Student: The target is the replication termination protein of Bacillus vallismortis: MKEEKRSSTGFLVKQRAFLKLYMITMTEQERLYGLKLLEVLRSEFKEIGFKPNHTEVYRSLHELLDDGILKQIKVKKEGAKLQEVVLYQFKDYEAAKLYKKQLKVELDRCKKLIEKALSDNF

The starting antibody Fv, numbered sequentially along each chain, is: VH: QVQLVQSGAEVKKPGASVKVSCKAFGYTFTGSLMHWVRQAPGQGLEWVGWILPDEGVIKYAQKFQGRVTMTRDTSISTAYMELSRLRSDDTAVYYCARSPINSPNFPMDVWGQGTMVTVSS VL: DIQMTQSPSSVSASVGDRVTIACRASQDISNLLNWYQQRPGKAPQLLIYAASNLHSGVPSRFSGSGSGTDFTLTINSLQPEDFATYYCQQADLESVTFGGGTKLEIK

Modelled complex:
């Protein structure tokens, strides 16, 4: 069954959408590079107990690449003539900004839902 | 105050090498890319390459591949560019310029004063 | 590599004039284009990043527009300090390239 597209009517933001948001921000900060992507993301959420798994992290990254939001750059470390690392930069920054803007609307709605539940029931 | 201060002018003969330094002040050196850009007399700007000081990650313009080496010493917040096998058409002002790491705009927002390198026989 | 073509290569204008400078990329670069000003004997200085965003401290008479392959720098009401050379630069970190420059001279 083909998954239907849903605009802003879902209950909560999907994990991949959430991870893409962080990857866009990490790219804006030039932190989305090299061999530590999973470790960095896990460190980001450590105190609230969210541990993104390898599959979801790299699927999220590949979706950003496939959608033409990001591109890969293969670069060399100083002095390590055979060692290459992968750096990511925006291919389409306007698309990235639009994604973040649209996701902020969804996140604001999710926040209100959670706050209402906490206020009404506790 | 953010600034980049480069080493002084150099006069070299063809076949020699030159190493230009660029010392960074007023910001976290490892948090920005450092570009090298040159400008021959009366000519436009030409990108030579960049280094990311944190990891020592580098990219050189294809034209300079094999002749340029970019390094840094993070303990003194200094980047270096070495160009070897100099020829007369390497005569130029060499600039260092930092680029904030938020890659979507990649602006070279702070430039060094430039280092004149003259290659003459 | 992405080729950046600037036009005109030079332009003469008077204080108070409105000037436009064009920059064309050989392929789609979205809005990843920066503009620099270089006064004689000085290092370049950033004016505009990501096609249309003014760098901190840049006067509002400067504006940038465009996306994809065609970009424009506009200077409204030229001032004496605006007579300089202007460069566009595409920001692909794989291979950074500058336009050939546009020299803005006093008429």
């Amino acid at each position: 069954m083909k998954e239907e597209k849903r605009s802003s009517t879902g209950f909560l933001v999907k994990q991949r959408a959430f991870l893409k948001l962080y990857m866009i921000t990490m790219t804006e900060q030039e932190r989305l590079y090299g061999l530590k992507l999973l470790e960095v993301l896990r460190s980001e959420f450590k105190e609230i107990g969210f541990k993104p798994n390898h599959t979801e992290v790299y699927r999220s990254l590949h979706e950003l690449l496939d959608d033409g939001i990001l591109k890969q750059i293969k670069v060399k470390k100083e002095g390590a003539k055979l060692q290459e690392v992968v750096l990511y930069q925006f291919k389409d920054y306007e698309a990235a900004k639009l994604y973040k803007k649209q996701l902020k609307v969804e996140l604001d709605r999710c926040k209100k839902l959670i706050e209402k539940a906490l206020s009404d029931n506790f | 105050q953010v600034q980049l201060v480069q080493s002084g002018a150099e006069v070299k003969k063809p076949g020699a090498s030159v190493k230009v330094s660029c010392k960074a002040f007023g910001y976290t050196f490892t948090g920005s890319l450092m570009h090298w850009v040159r400008q021959a007399p009366g000519q436009g700007l030409e990108w030579v390459g960049w280094i990311l000081p944190d990891e020592g990650v580098i990219k050189y313009a294809q034209k300079f591949q094999g002749r340029v080496t970019m390094t840094r010493d993070t303990s003194i917040s200094t980047a270096y560019m070495e160009l070897s096998r100099l020829r007369s058409d390497d005569t130029a002002v060499y600039y260092c310029a930092r680029s904030p790491i938020n890659s979507p705009n990649f602006p070279m927002d702070v430039w060094g004063q430039g280092t004149m390198v003259t290659v003459s026989s | 590599d992405i080729q950046m073509t600037q036009s005109p290569s030079s332009v003469s204008a008077s204080v108070g004039d409105r000037v436009t400078i064009a920059c064309r990329a050989s392929q789609d670069i979205s809005n990843l284009l920066n503009w620099y000003q270089q006064r004689p004997g000085k290092a370049p200085q950033l004016l505009i990043y990501a096609a249309s965003n003014l760098h901190s401290g840049v006067p509002s008479r400067f504006s940038g527009s465009g996306s994809g392959t065609d970009f424009t720098l506009t200077i409204n009401s030229l001032q004496p300090e605006d007579f300089a050379t202007y460069y566009c630069q595409q920001a692909d970190l794989e291979s950074v390239t500058f336009g050939g420059g546009t020299k803005l001279e006093i008429k």

Tutor: All the structures and binding outcomes we discuss are computed predictions, and none comes from a measurement.

Student: The first trial is heavy-chain Val57Leu/Asn102Glu. Val57, in CDR-H2, rests against target Val75 and Val85, while Asn102, in CDR-H3, shares a backbone hydrogen bond with target Glu28. What happens?

Tutor: The pair is superior by the score and becomes the current lead. Leu57 keeps both valine contacts and also reaches target Tyr33 and Lys77, whereas Glu102 loses the hydrogen bond and only grazes Glu28. The longer leucine plausibly fills that patch better, but neither edit can be credited alone.

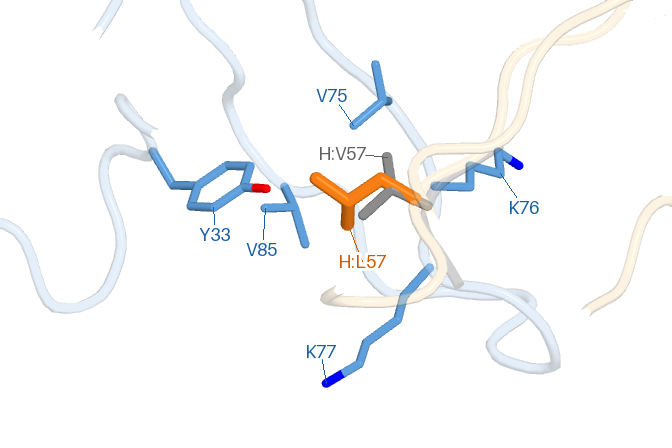
Heavy-chain Val57Leu beside target Tyr33, Val75, Lys77 and Val85, with the old side chain gray, the new one orange and target residues blue. These views use one predicted model apiece and draw its polar contacts as dashes; some don't hold up in repeat predictions, and the text doesn't count them.

Student: What about heavy-chain Glu102Gly/Pro104Gly? Glu102 skims target Glu28, and Pro104, also in CDR-H3, lies against target Phe90 and Tyr93.

Tutor: It comes out about level, so the current lead stays. Gly102 makes backbone hydrogen bonds to target Glu28 and Tyr93, but Gly104 hardly reaches the aromatic pair. The new bonds may offset the loss of proline's packing and rigidity.

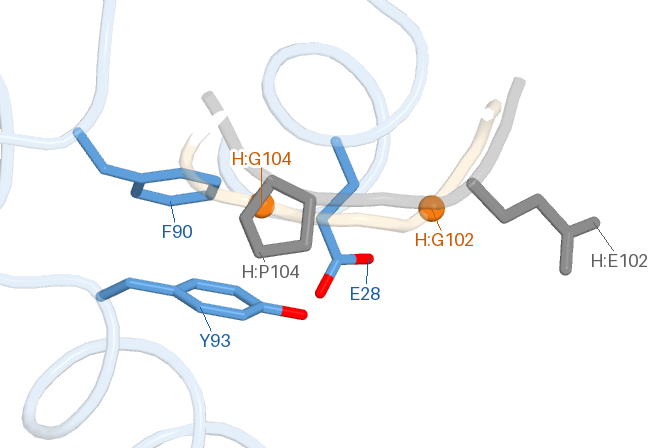
Heavy-chain Glu102Gly/Pro104Gly with target Glu28, Phe90 and Tyr93.

Student: Heavy-chain Ser103Asn changes a CDR-H3 serine that just brushes target Glu28. How does it fare?

Tutor: By the score it is superior, and Asn103 is carried forward. The asparagine has no lasting target contact, and light-chain Asn31 stops packing against target Glu94, so the contacts don't explain the gain.

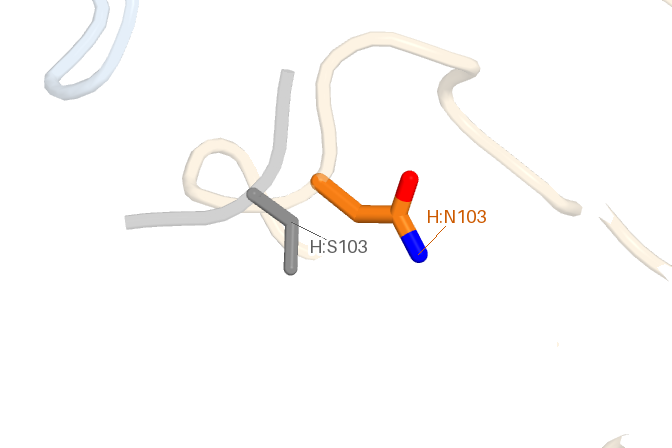
Heavy-chain Ser103Asn, with no target residue near enough to draw.

Student: Next is heavy-chain Pro107Phe, at a CDR-H3 position with no consistent target contact.

Tutor: That edit is inferior by the score and is dropped. Phe107 doesn't engage the target either, while light-chain Asp92 loses its packing against target Lys71 and light-chain Glu94 loses its hydrogen bond to the backbone of target Lys74. The proline may support a loop shape that helps position the light chain.

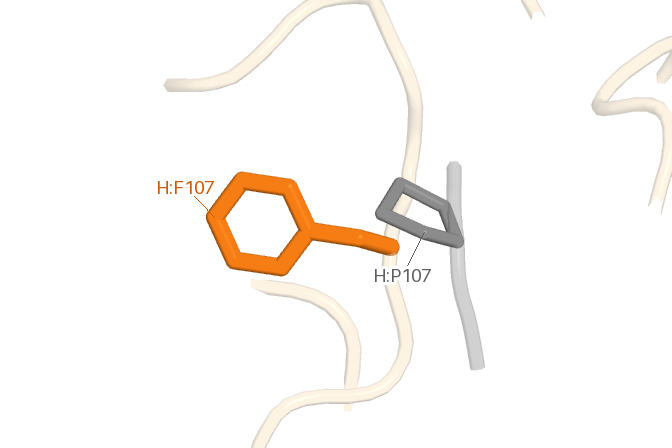
Heavy-chain Pro107Phe, with no target residue in drawing range.

Student: In CDR-L3, light-chain Ala91Ser/Glu94Asp alters two residues. Ala91 hydrogen-bonds through its backbone to target Gln89, and Glu94 touches target Ile73 and bonds to the backbone of target Lys74. What follows?

Tutor: There is no real change, and neither edit is kept. Ser91 preserves the backbone bond, which needs no particular side chain. The shorter Asp94 still meets Ile73 but loses the bond to Lys74, apparently at little net cost.

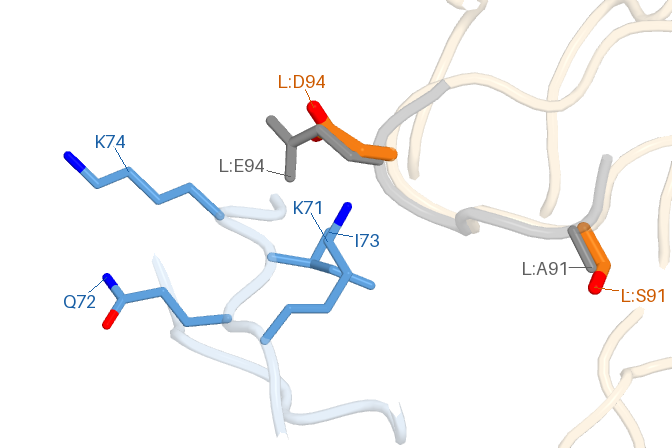
Light-chain Ala91Ser/Glu94Asp with target Lys71, Gln72, Ile73 and Lys74.

Student: And light-chain Ser30Lys/Leu32Met, in CDR-L1? Ser30 sits at the fringe of target Lys91 and Asp92, and Leu32 leans on that lysine.

Tutor: This design is superior by the score and takes over as the current lead. Lys30 packs against target Asp92, while Met32 only skims target Gln89, Phe90 and Lys91. A long, positive side chain may suit the acidic neighbor, though no salt bridge appears and the two edits aren't separated.

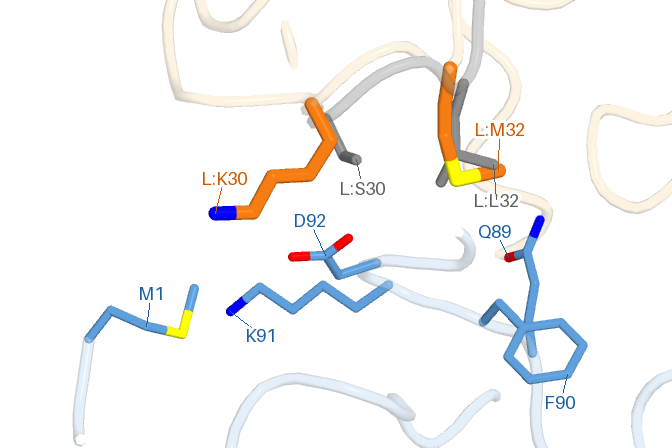
Light-chain Ser30Lys/Leu32Met near target Gln89, Phe90, Lys91 and Asp92.

Student: Heavy-chain Leu57Phe puts a ring where leucine now touches target Val75 and Lys77. What does that do?

Tutor: It roughly ties, so leucine stays. Phe57 keeps those contacts and adds target Leu32, Val85 and Leu87. However, heavy-chain Glu102 ends up near target Glu30, and repulsion between the two acids might cancel the extra packing.

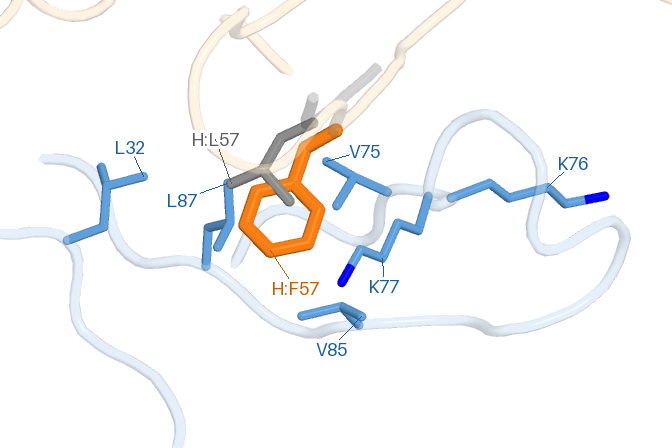
Heavy-chain Leu57Phe among target Leu32, Val75, Lys77, Val85 and Leu87.

Student: How about light-chain Asn31Arg? This CDR-L1 asparagine makes only glancing contact with target Glu94.

Tutor: The result is essentially unchanged, and Asn31 remains. Arg31 does lie against that glutamate, but without a salt bridge. Meanwhile heavy-chain Glu55 switches its salt bridge from target Lys77 to Lys36, so the interface seems to trade contacts with no net benefit.

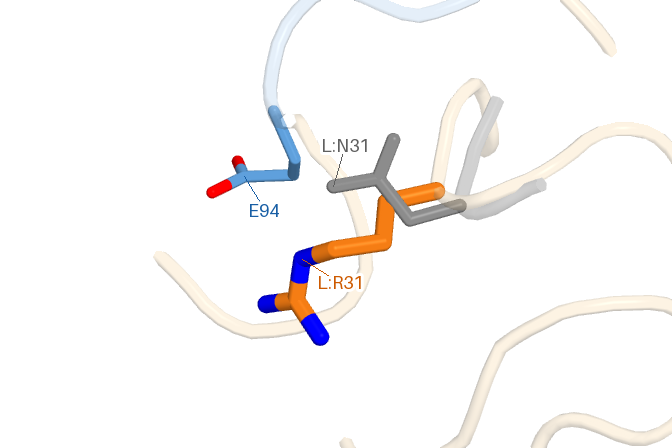
Light-chain Asn31Arg beside target Glu94.

Student: Back in CDR-H3, heavy-chain Asn105Tyr replaces a residue with no stable target contact. What is predicted?

Tutor: The tyrosine version is superior by the score, so the edit joins the current lead. Tyr105 packs against target Tyr93 and hydrogen-bonds to target Glu94, both in a helix. Tyrosine probably suits this spot because it offers a ring to the aromatic neighbor and a hydroxyl to the acidic one.

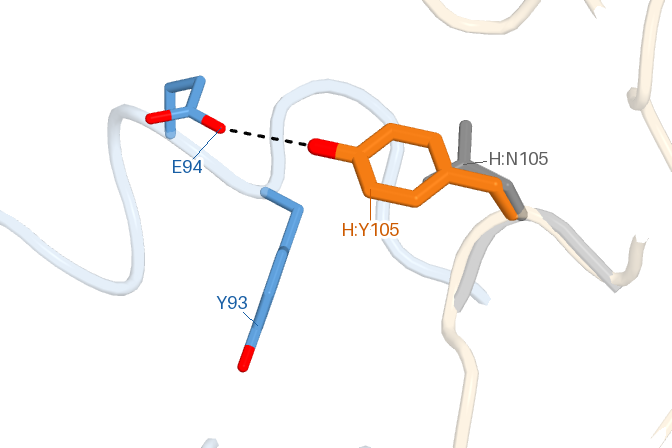
Heavy-chain Asn105Tyr with target Tyr93 and Glu94.

Student: Heavy-chain Trp50Asn changes the CDR-H2 residue that rests on target Val75. How does that turn out?

Tutor: It is far inferior by the score and is discarded. No reliable pose emerges, so there are no new contacts to describe. A small polar amide presumably cannot replace the broad ring against a hydrophobic strand residue, and the tryptophan may also brace the surrounding loops.

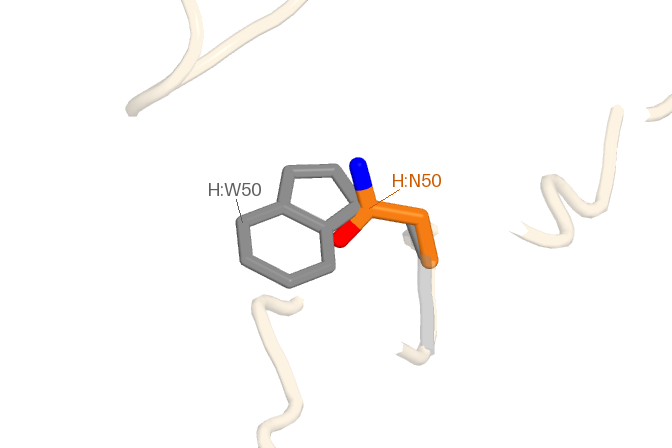
Heavy-chain Trp50Asn, with the old binder overlaid on the new pose and no target residue near enough to draw.

Student: What of heavy-chain Ile101Tyr, where the CDR-H3 isoleucine lies against target Glu30?

Tutor: It is on a par with the current lead and isn't adopted. Tyr101 packs against the same loop glutamate, which suggests the larger ring finds nothing more to use there.

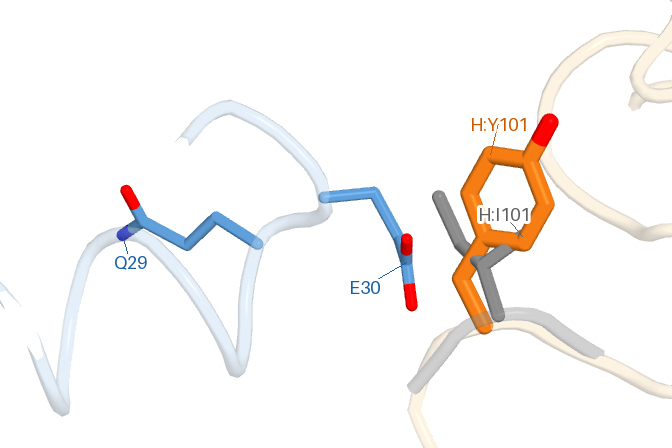
Heavy-chain Ile101Tyr beside target Gln29 and Glu30.

Student: Heavy-chain Glu55His comes next. Glu55, in CDR-H2, forms a salt bridge with target Lys77.

Tutor: The two designs are about even, and glutamate stays. His55 hydrogen-bonds to target Tyr33 and, through its backbone, to Lys77. Those polar contacts may make up for the lost charge pair.

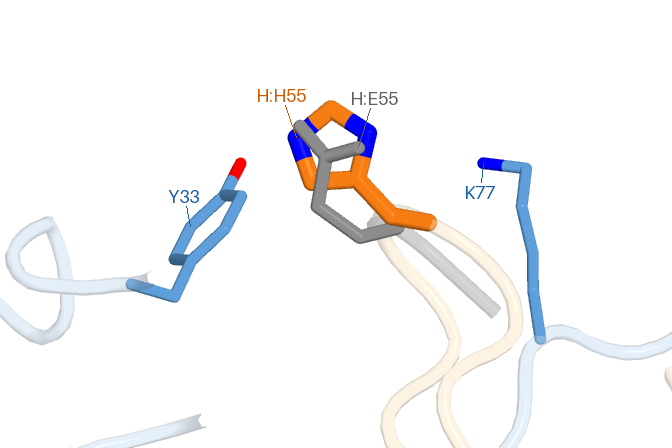
Heavy-chain Glu55His with target Tyr33 and Lys77.

Student: Now heavy-chain Ile101Val is combined with light-chain Met32Asn. Ile101 contacts target Glu30, and Met32 lightly brushes target Gln89, Phe90 and Lys91. What is the result?

Tutor: Little moves, so both are left behind. Val101 still meets Glu30, and Asn32 gains a hydrogen bond to the backbone of target Lys91. Such a bond can add little when it merely replaces bonds to water, which may be the case here.

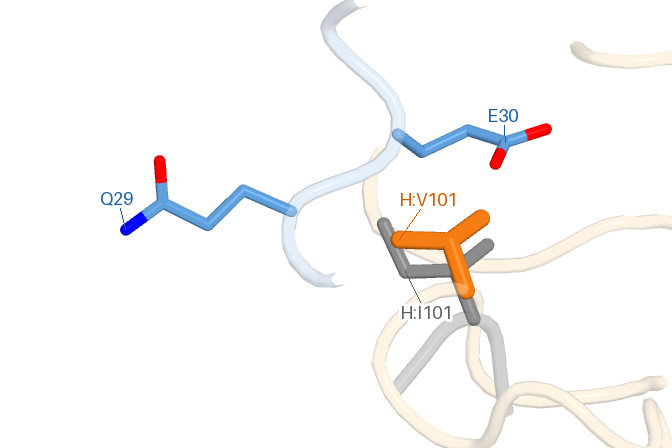
Heavy-chain Ile101Val near target Gln29 and Glu30.

Student: What does light-chain Ala91Ser do alone, given alanine's backbone bond to target Gln89?

Tutor: It makes no appreciable difference, and alanine is retained. Serine forms the same bond, so either small residue seems able to present the backbone.

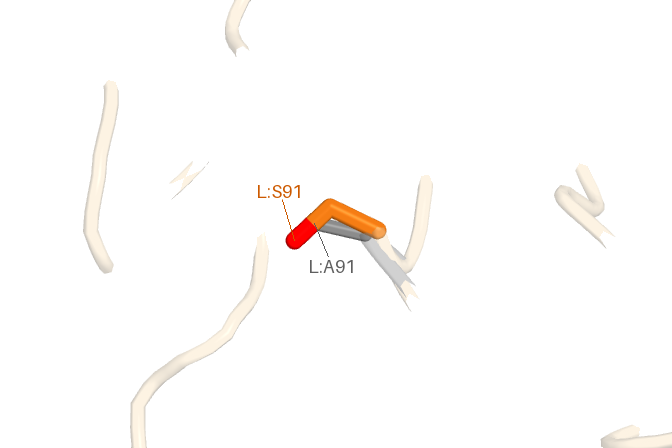
Light-chain Ala91Ser, with no target residue close enough to show.

Student: Then there is light-chain Lys30Thr/Glu94Asp. Lys30 lies against target Asp92, and the binder's Glu94 bonds to the backbone of target Lys74.

Tutor: That is roughly a draw, leaving the current lead in place. Thr30 keeps the contact with target Asp92 and hydrogen-bonds to the backbone of target Lys91. Asp94 exchanges its bond for packing against target Ile73. A positive charge at light-chain position 30 therefore looks dispensable.

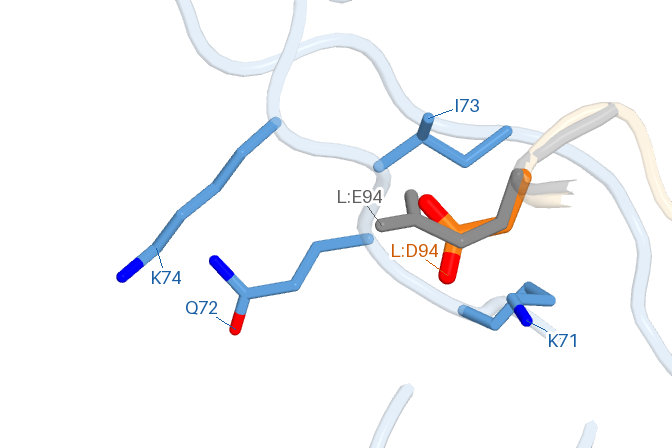
Light-chain Glu94Asp alongside target Lys71, Gln72, Ile73 and Lys74.

Student: How does heavy-chain Leu57Phe/Ser99Ile compare? Leu57 touches target Tyr33, Val75 and Lys77, while Ser99, in CDR-H3, has no regular target partner.

Tutor: By the score it is inferior, and neither edit survives. Phe57 adds target Val85 and Ile99 grazes target Glu30, but heavy-chain Ile101 and light-chain Lys30 and Asp92 lose packing contacts. Since Leu57Phe alone is neutral on an earlier lead, suspicion falls on the bulkier Ile99 disturbing its loop, or on the combination.

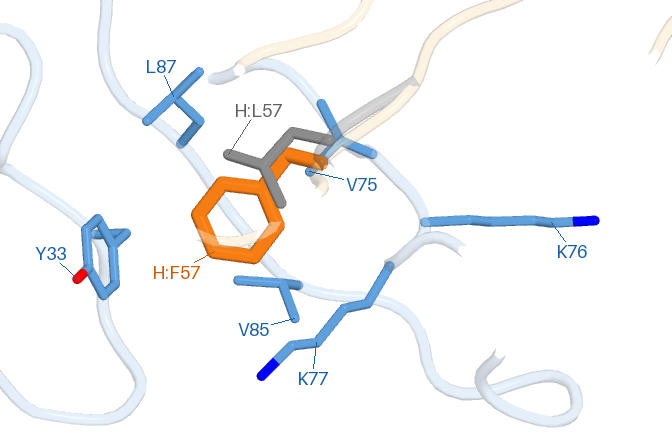
Heavy-chain Leu57Phe amid target Tyr33, Val75, Lys77, Val85 and Leu87.

Student: Light-chain Lys30Ile/Glu94Asp again changes the lysine on target Asp92 and the glutamate bonded to target Lys74. What happens with this pairing?

Tutor: It about matches the current lead and isn't kept. Ile30 packs against target Asp92, and Asp94 meets target Ile73 as light-chain Leu93 loses that contact. Even a nonpolar residue seems acceptable at position 30.

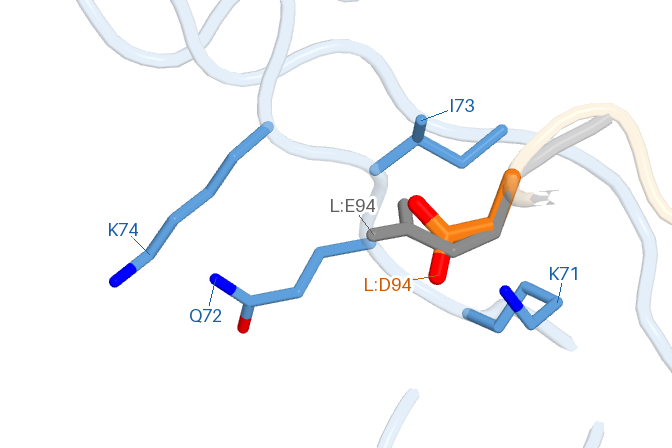
Light-chain Glu94Asp by the target stretch from Lys71 to Lys74.

Student: And heavy-chain Glu55Leu, at the salt bridge to target Lys77?

Tutor: The outcome is much the same, so Glu55 stays. Leu55 gives up the bridge and settles against target Tyr33, as does heavy-chain Leu52. Hydrophobic packing appears to be a workable substitute here.

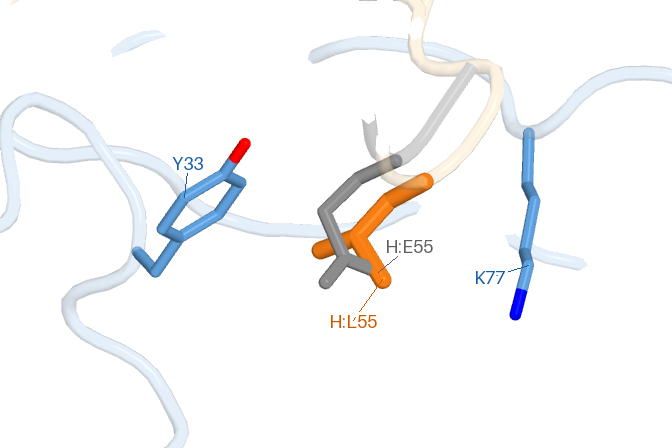
Heavy-chain Glu55Leu with target Tyr33 and Lys77.

Student: What about heavy-chain Pro104Val with light-chain Glu94Trp? The proline sits against target Phe90 and Tyr93, and the glutamate bonds to the backbone of target Lys74.

Tutor: Together they are far inferior by the score and are rejected. The pose is too uncertain to assign contacts. Valine may distort CDR-H3, or tryptophan may be too bulky beside the target strand, but this trial can't tell which edit is responsible.

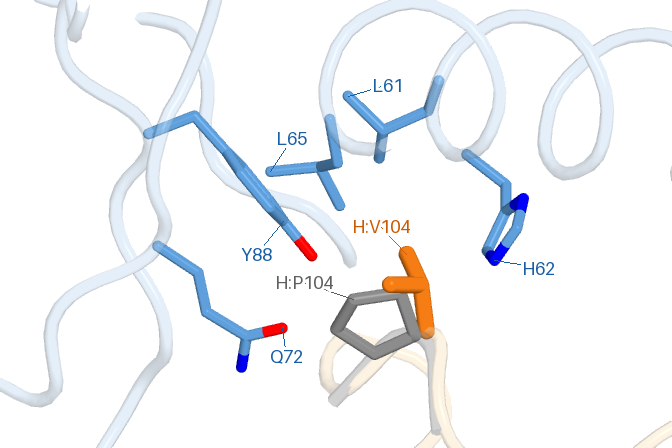
Heavy-chain Pro104Val, with the old binder overlaid on the new pose and target Leu61, His62, Leu65, Gln72 and Tyr88 drawn.

Student: Which design is best overall?

Tutor: The one carrying heavy-chain Val57Leu/Asn102Glu/Ser103Asn/Asn105Tyr and light-chain Ser30Lys/Leu32Met. It is far superior to the start by the score, and its predicted interface is moderately confident.

Its sequence is: VH: QVQLVQSGAEVKKPGASVKVSCKAFGYTFTGSLMHWVRQAPGQGLEWVGWILPDEGLIKYAQKFQGRVTMTRDTSISTAYMELSRLRSDDTAVYYCARSPIENPYFPMDVWGQGTMVTVSS VL: DIQMTQSPSSVSASVGDRVTIACRASQDIKNMLNWYQQRPGKAPQLLIYAASNLHSGVPSRFSGSGSGTDFTLTINSLQPEDFATYYCQQADLESVTFGGGTKLEIK

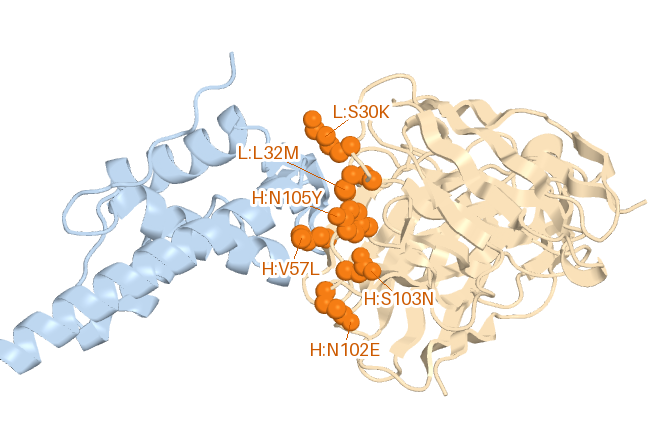
The whole final complex, with the target pale blue, the binder pale orange and side chains that differ from the start as orange spheres.

Student: So what does this target want from a binder?

Tutor: The predictions favor hydrophobic cover around target Val75, from heavy-chain Trp50 and a leucine or phenylalanine at 57. Nearby, heavy-chain Gly56 and Ile58 pair backbones with target Glu78 and Lys76, and heavy-chain Arg72 forms a salt bridge with Glu78. Around target Phe90, Tyr93 and Glu94, they favor rings: heavy-chain Pro104 and especially Tyr105, the clearest single gain with contacts to explain it. Light-chain Ala91 and Leu93 hold target Gln89 through their backbones, and light-chain Asp92 pairs with target Lys71.

Heavy-chain positions 55 and 101 and light-chain position 30 accept varied side chains. The predictions disfavor a small polar replacement for heavy-chain Trp50 and phenylalanine in place of heavy-chain Pro107, even though that proline has no steady target contact. They also argue against heavy-chain Leu57Phe/Ser99Ile, and against combining heavy-chain Pro104Val with light-chain Glu94Trp.